User: How can a small helical binder grip a surface made largely of greasy helices, with only scattered polar groups to aim at? The target is FluC, an archaeal fluoride-specific ion channel.

Target sequence: MDGRALLLVAIGGAIGALARYLTTTMLPIDSHWSTLAINLSGSFLLGIIAGGMHSSGAISDELLLLIGTGILGAFTTMSTFSVDLMRMVDDSQLTTAGIYLTSTALIGPLLAYVGWKGTVAVMGA

Starting binder, 67 residues: SEKTRKRAGKALIQTFQAEARQLEALAEILLARVGDGDPGLAKWLEFVLSVLRANDEAYSSEIEELN

Structure prediction before any mutation:
Amino acid sequence: MDGRALLLVAIGGAIGALARYLTTTMLPIDSHWSTLAINLSGSFLLGIIAGGMHSSGAISDELLLLIGTGILGAFTTMSTFSVDLMRMVDDSQLTTAGIYLTSTALIGPLLAYVGWKGTVAVMGA
Amino acid sequence: SEKTRKRAGKALIQTFQAEARQLEALAEILLARVGDGDPGLAKWLEFVLSVLRANDEAYSSEIEELN
């Protein structure tokens, strides 16, 4: 266990958790839509990081731990998404649940793919 | 170090895969709740589920490459 790795993940995690909390409490929109925005933007940024890793040497080990594992790991939240979705199901808001799920399931990976391929194109060209 | 980079990369991709699998489970629950009540939504959810499963397979391939 590398003590520097633990510290970077912990610091990044604190930053990410605070950013998520402030985003969800300060924006004047329903919390489940802010969670979607957080998760979609996080998917894009994680795609960028994955593209940098694929390009070999573009992302340092420390940056990967701080930003990828730490910040973005804590900023995005599948547990909140899951609770939001189950609440919609319990309330029989099945169309809204379908839109919420579809946006996460299709747009999320698309944004990650765009971030990844875009980074590879910029760094690998 | 190279070992740290490889573990961090694998952990990142594993996080993506875990999220995809959670979405698969939630899609199955939603599909079951929709049932016969909205055949159009049910058919759409089956399509979304097929995409999620394809992504899961892609992530598994990436993880195997890192082992």

Advisor: Nonpolar side chains must fit the surface, while buried polar groups generally need partners. All structures and outcomes here are computed predictions, not measurements. Each variant edits the binder and is compared with the running best, initially the starting design.

User: Binder A8 rests on target L64, and G9 grazes target M53. Would you expect A8Y with G9V to destabilise the complex?

Advisor: No, predicted stability stays about the same, so neither is kept. Both new side chains pack on target M53, and Y8 retains L64, apparently to little advantage.

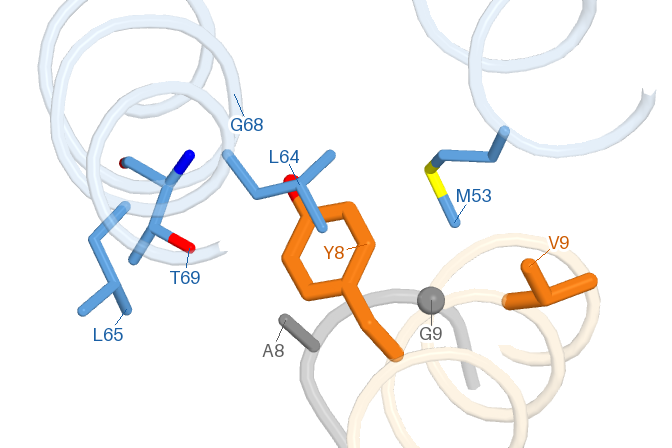
A8Y and G9V near target M53 and L64, with old side chains gray, new ones orange and target residues blue. Throughout, dashed lines are the polar contacts of just the one model drawn; only those that persist from model to model count as bonds in the text.

User: L12 touches target L46, and E19 touches target M78. Would L12M with E19W hurt binding?

Advisor: No, likely no real effect, and the running best stands. M12 shifts to target I49 and A50, while W19 covers T76 and M78, perhaps an even trade of nonpolar packing.

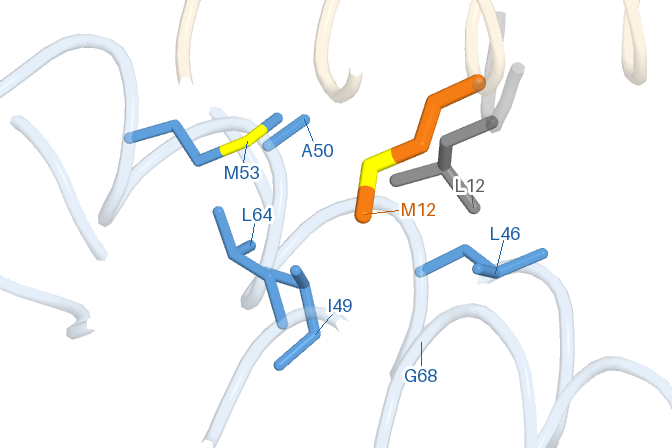
L12M near target L46, I49 and A50.

User: S1 has no steady contact; R33 lies against target V89 and L94 and hydrogen-bonds to S92. True or false: S1R with R33A costs some binding.

Advisor: True, binding is predicted to drop, so both are discarded. No reliable placement emerges. Alanine cannot supply arginine's reach or hydrogen bond, though S1R may also contribute.

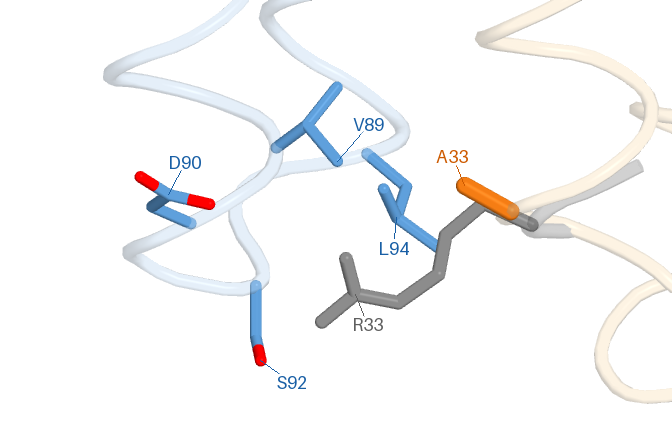
R33A near target V89, S92 and L94.

User: L52 sits on target A105, while N55 skims target A105 and P109. How would you rate L52V with N55F?

Advisor: Neutral, most likely, and neither is adopted. F55 settles on target P109 while the shorter V52 nearly loses A105, so the effects may cancel.

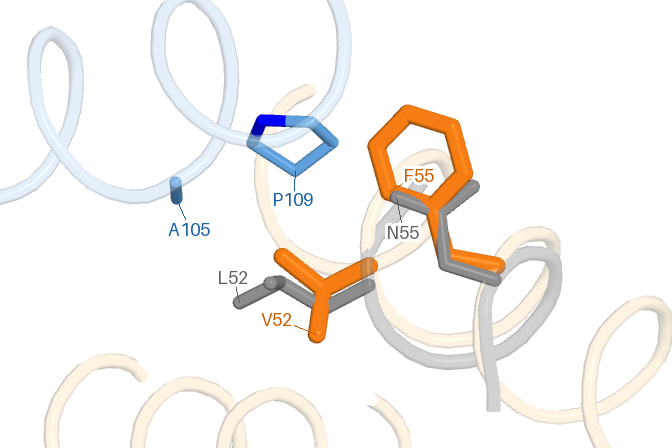
L52V and N55F near target A105 and P109.

User: E19 meets target M78, and I29 meets target M86. Are E19Y and I29A likely to reinforce the interaction?

Advisor: No, it is likely badly undermined, and both are dropped. The binder's position becomes uncertain. Since bulky tryptophan is tolerated at 19, lost packing at 29 is a plausible cause.

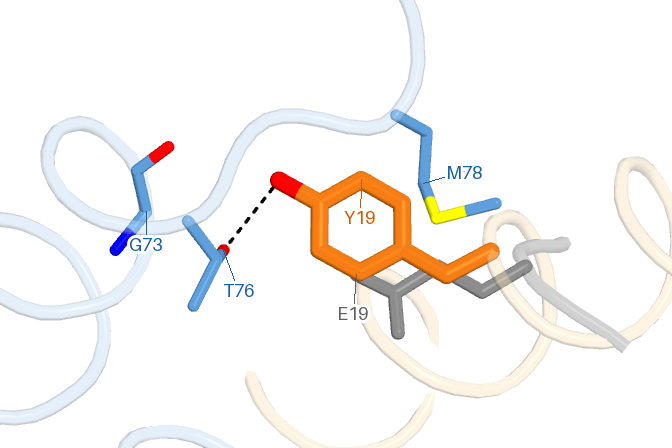
E19Y near target T76 and M78.

User: L26 nestles against target F81, S82 and L85, and L41 against target L94. Would L26Y with L41F destabilise the complex?

Advisor: No, stability likely holds, leaving the running best unchanged. Y26 adds target M86 and a hydrogen bond to S82, and F41 adds target T95 and G98. Binder Q22 loses target M78, possibly offsetting these additions.

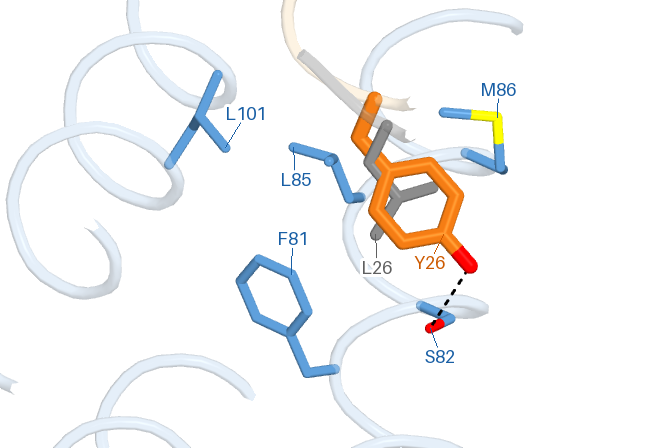
L26Y near target F81, S82, L85 and M86.

User: R33 still holds target V89, S92 and L94, and V48 brushes target T102 and A105. Would R33A with V48T hurt?

Advisor: Yes, it's predicted to hurt, so neither stays. A33 hardly reaches target V89 or L94, and the S92 bond disappears. T48 hydrogen-bonds to target T102 and binder A27 meets target L101, seemingly without compensating.

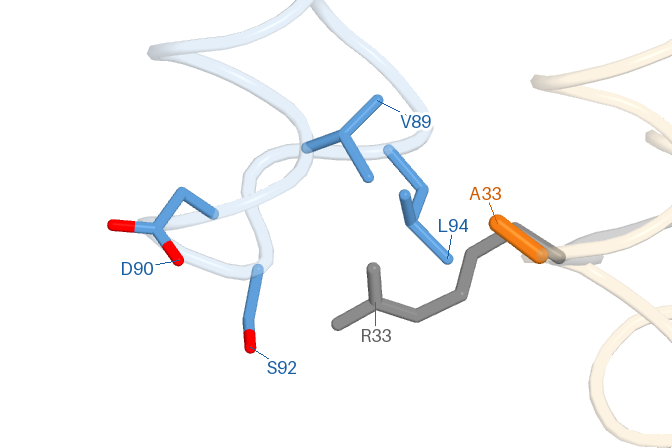
R33A beside target V89, D90, S92 and L94.

User: True or false: L26A with R33K, at the target's F81 and V89 patches respectively, costs binding.

Advisor: True in the prediction, and both are set aside. No dependable arrangement is found. Alanine removes packing surface, and lysine keeps arginine's charge without its hydrogen-bonding geometry; either could matter.

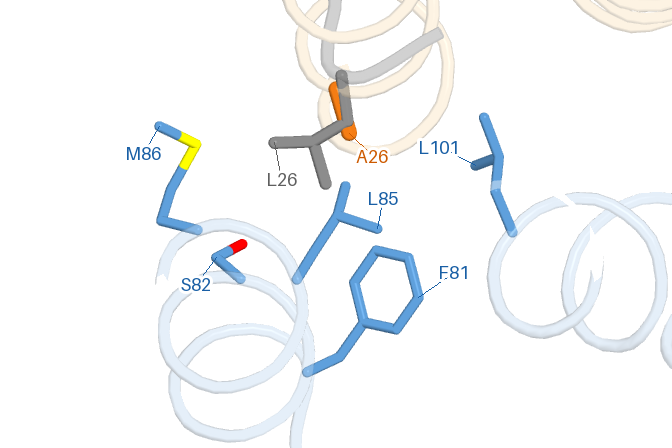
L26A near target F81, S82 and L85.

User: L23 contacts target M78, F81, L101, T104 and A105, beside L26 on target F81, S82 and L85. How do L23F and L26D rate?

Advisor: Probably neutral, so the running best remains. F23 keeps all but target L101. D26 leaves target F81 but touches L85 and M86 and hydrogen-bonds to S82, which may make a polar group acceptable here.

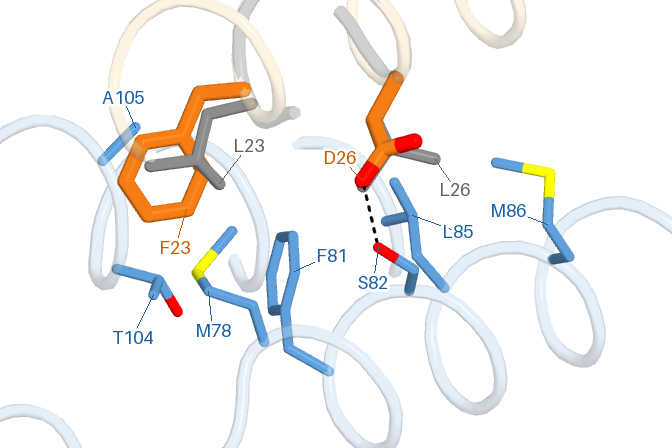
L23F and L26D near target M78, F81, S82 and L85.

User: L12 leans on target L46, while W44 packs against and hydrogen-bonds to target T102. Would L12R with W44F reinforce the interaction?

Advisor: No, a large loss is predicted, and both are rejected. No trustworthy pose results. Arginine brings charge to a greasy patch and phenylalanine lacks tryptophan's hydrogen-bond donor, so either could be responsible.

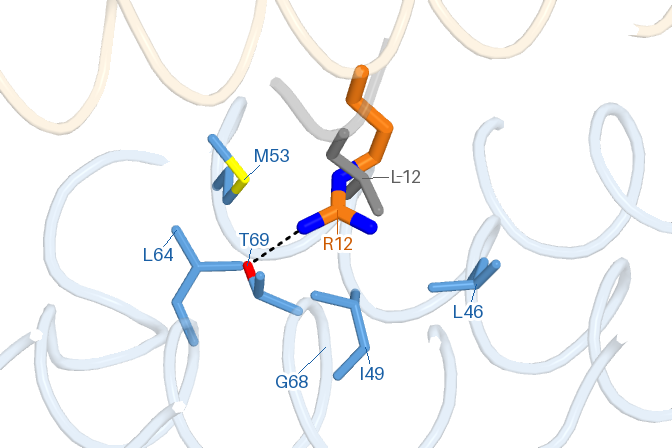
L12R near target L46, I49 and M53.

User: Again L12 is on target L46, and T15 has no lasting contact. Would L12I with T15Q destabilise the complex?

Advisor: No, the complex is likely stabilised, and this becomes the running best. I12 keeps target L46 and adds A50 and M53, while Q15 only grazes L46. Isoleucine's branched shape may fit better, though its effect is not isolated.

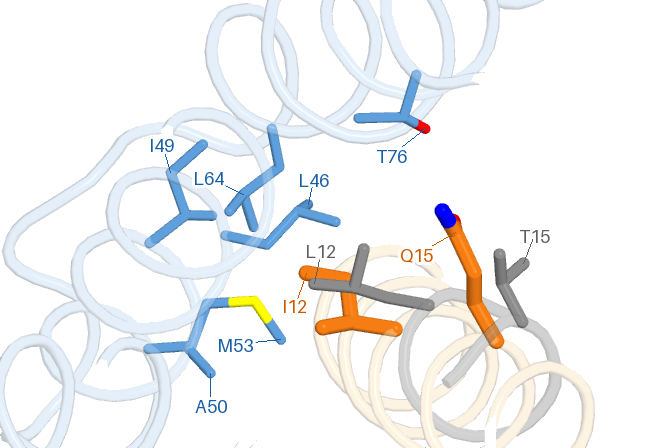
L12I and T15Q near target L46, A50 and M53.

User: E19 lies on target M78, and A27 skims target L101. Would E19Q with A27P hurt binding?

Advisor: Yes, it's predicted to hurt greatly, so neither carries forward. The docking is unresolved. Proline probably disrupts the first helix, although the glutamine cannot be cleared.

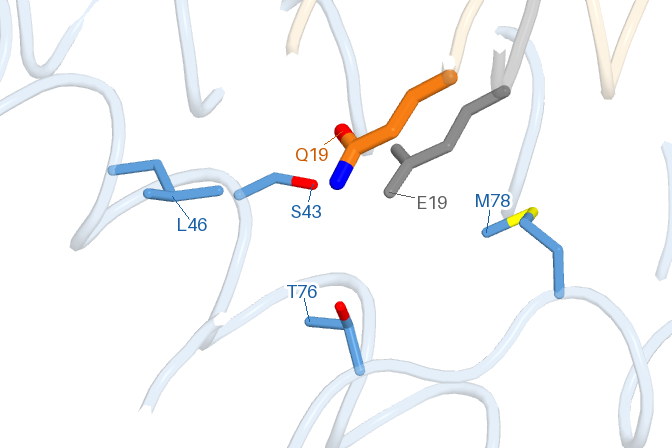
E19Q near target T76 and M78.

User: S1's backbone now hydrogen-bonds to target D61, and L26 retains target F81, S82 and L85. True or false: S1K with L26F costs binding.

Advisor: True, with a steep predicted loss, and both are abandoned. There is no convincing pose. Phenylalanine brings tyrosine's bulk without a hydroxyl to bond with target S82, which might matter, as might S1K.

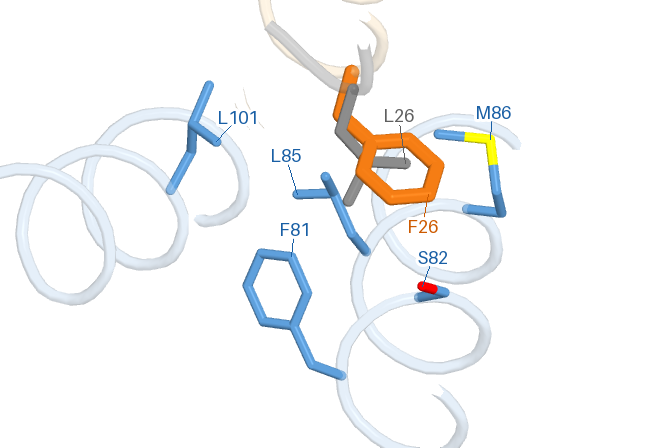
L26F near target F81, S82 and L85.

User: A8 now touches target M53 and L64, while A58 has no stable partner. How would you rate A8G with A58F?

Advisor: Beneficial, most likely, giving a new running best. G8 largely withdraws, while F58 packs on target Y113 and W116. Binder I12 gains target I49, and binder E62 gains target W116. The added packing may explain the gain.

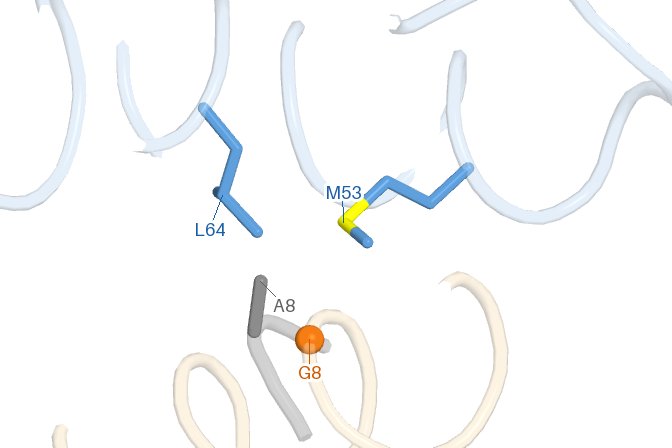
A8G near target M53 and L64.

User: L26 covers target F81, S82 and L85, and L41 touches target L94. Would L26I with L41Y reinforce the interaction?

Advisor: No, it is likely undermined, so neither is retained. Y41 packs on target L94 and G98 and bonds to their backbone, but I26 loses target F81. Binder V34 and F58 also lose target L94 and Y113, respectively. These losses seem to outweigh gains elsewhere.

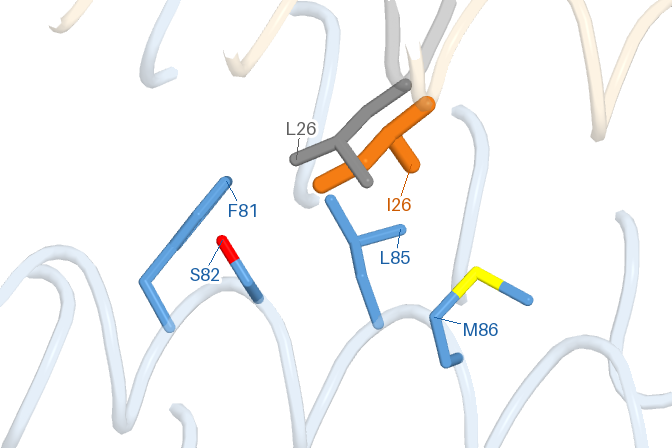
L26I near target F81, S82 and L85.

User: K6 makes no steady contact, and G9 brushes target M53. Would K6R with G9L destabilise the complex?

Advisor: No, it is likely stabilised, and this becomes the running best. R6 remains unengaged, while L9 reaches target A50, H54 and W116. Leucine probably fills space that the earlier valine did not, and also favors helix more than glycine does.

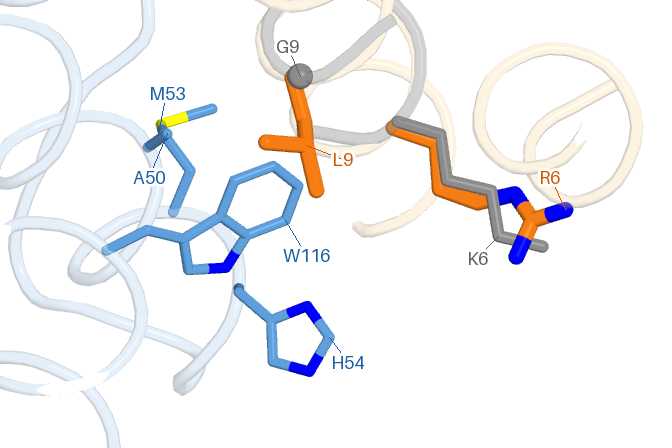
K6R and G9L, with target A50, H54 and W116.

User: F16 rests on target L46 and A112, and L26 on target F81, S82 and L85. Would F16L with L26S hurt?

Advisor: Yes, severely, the prediction says, so both are dropped. L16 keeps its partners and binder Q22 regains target M78, but S26 scarcely reaches its patch. Serine is probably too short, though the smaller residue at 16 may contribute.

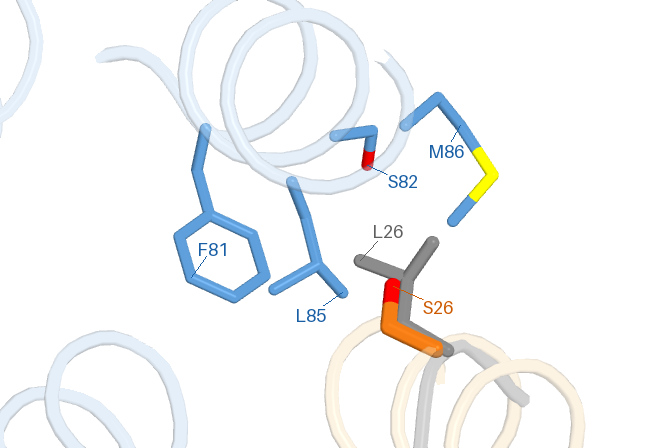
L26S near target F81, S82 and L85.

User: A27 grazes target L101, and V34 contacts target L94. True or false: A27G with V34R costs binding.

Advisor: True, predicted binding falls, and the running best stands. R34 keeps target L94 and bonds to V89's backbone. Binder R5 bonds to target H54's backbone, and binder R33 trades target L94 for a salt bridge with D90. That lost packing, or glycine loosening the helix, may outweigh the new polar contacts.

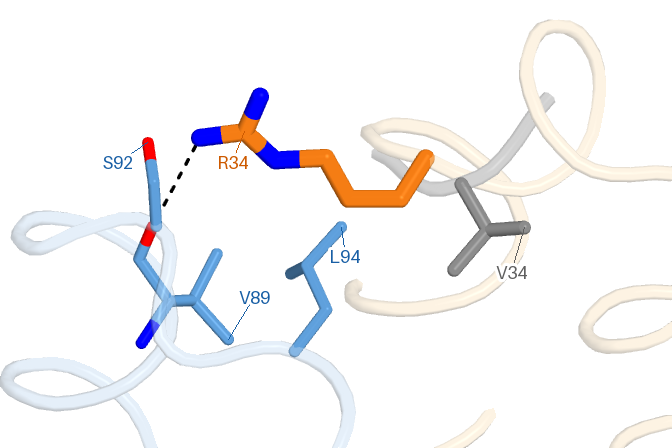
V34R near target V89, S92 and L94.

User: I13 touches target W116, and F16 touches target L46 and A112. How do I13L and F16Y rate?

Advisor: Neutral, most likely, so neither is kept. Both retain their partners, and Y16 adds hydrogen bonds to the backbone of target S43 and G47. Those may only repay the cost of burying its hydroxyl.

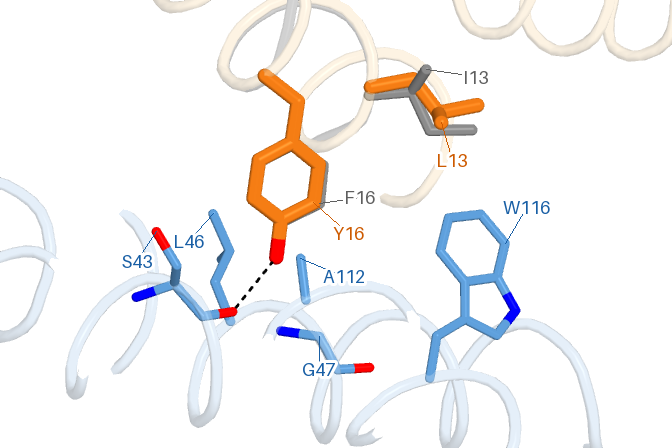
I13L and F16Y near target S43, L46, G47 and W116.

User: Which design is best overall, and what does this target want?

Advisor: The best carries K6R, A8G, G9L, L12I, T15Q and A58F, and is predicted to bind far better than the start, with a confidently modelled interface.

Final binder: SEKTRRRGLKAIIQQFQAEARQLEALAEILLARVGDGDPGLAKWLEFVLSVLRANDEFYSSEIEELN

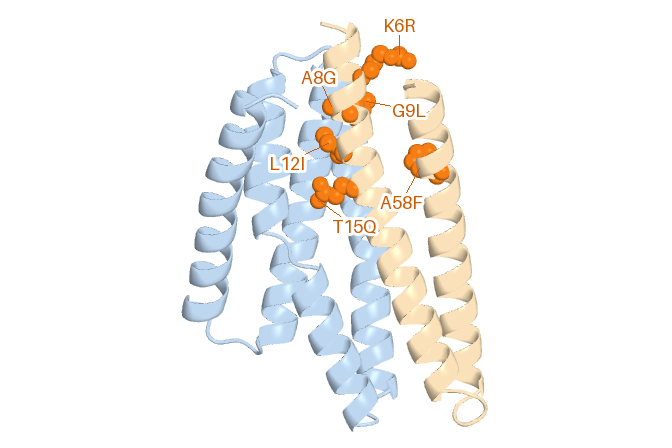
The final complex, with target pale blue, binder pale orange and changed side chains as orange spheres.

The predictions favor nonpolar side chains along the binder's first helix: L9, I12, I13 and F16 against the target surface around L46, A50 and W116, then L23, L26 and I29 around target M78, F81 and M86. Position 26 appears to need leucine's fit or a side chain that both packs and hydrogen-bonds to target S82. F58 arrives with a predicted gain, but its contacts do not persist in the final model.

They also favor keeping binder R33 for target V89, S92 and L94, and binder W44 for target T102, with L41, V51 and L52 supplying further packing from the second helix. They disfavor charge at 12, tiny residues at 26 or 29, replacing R33, and proline or glycine at 27. Because every variant pairs edits, these individual preferences remain inferences.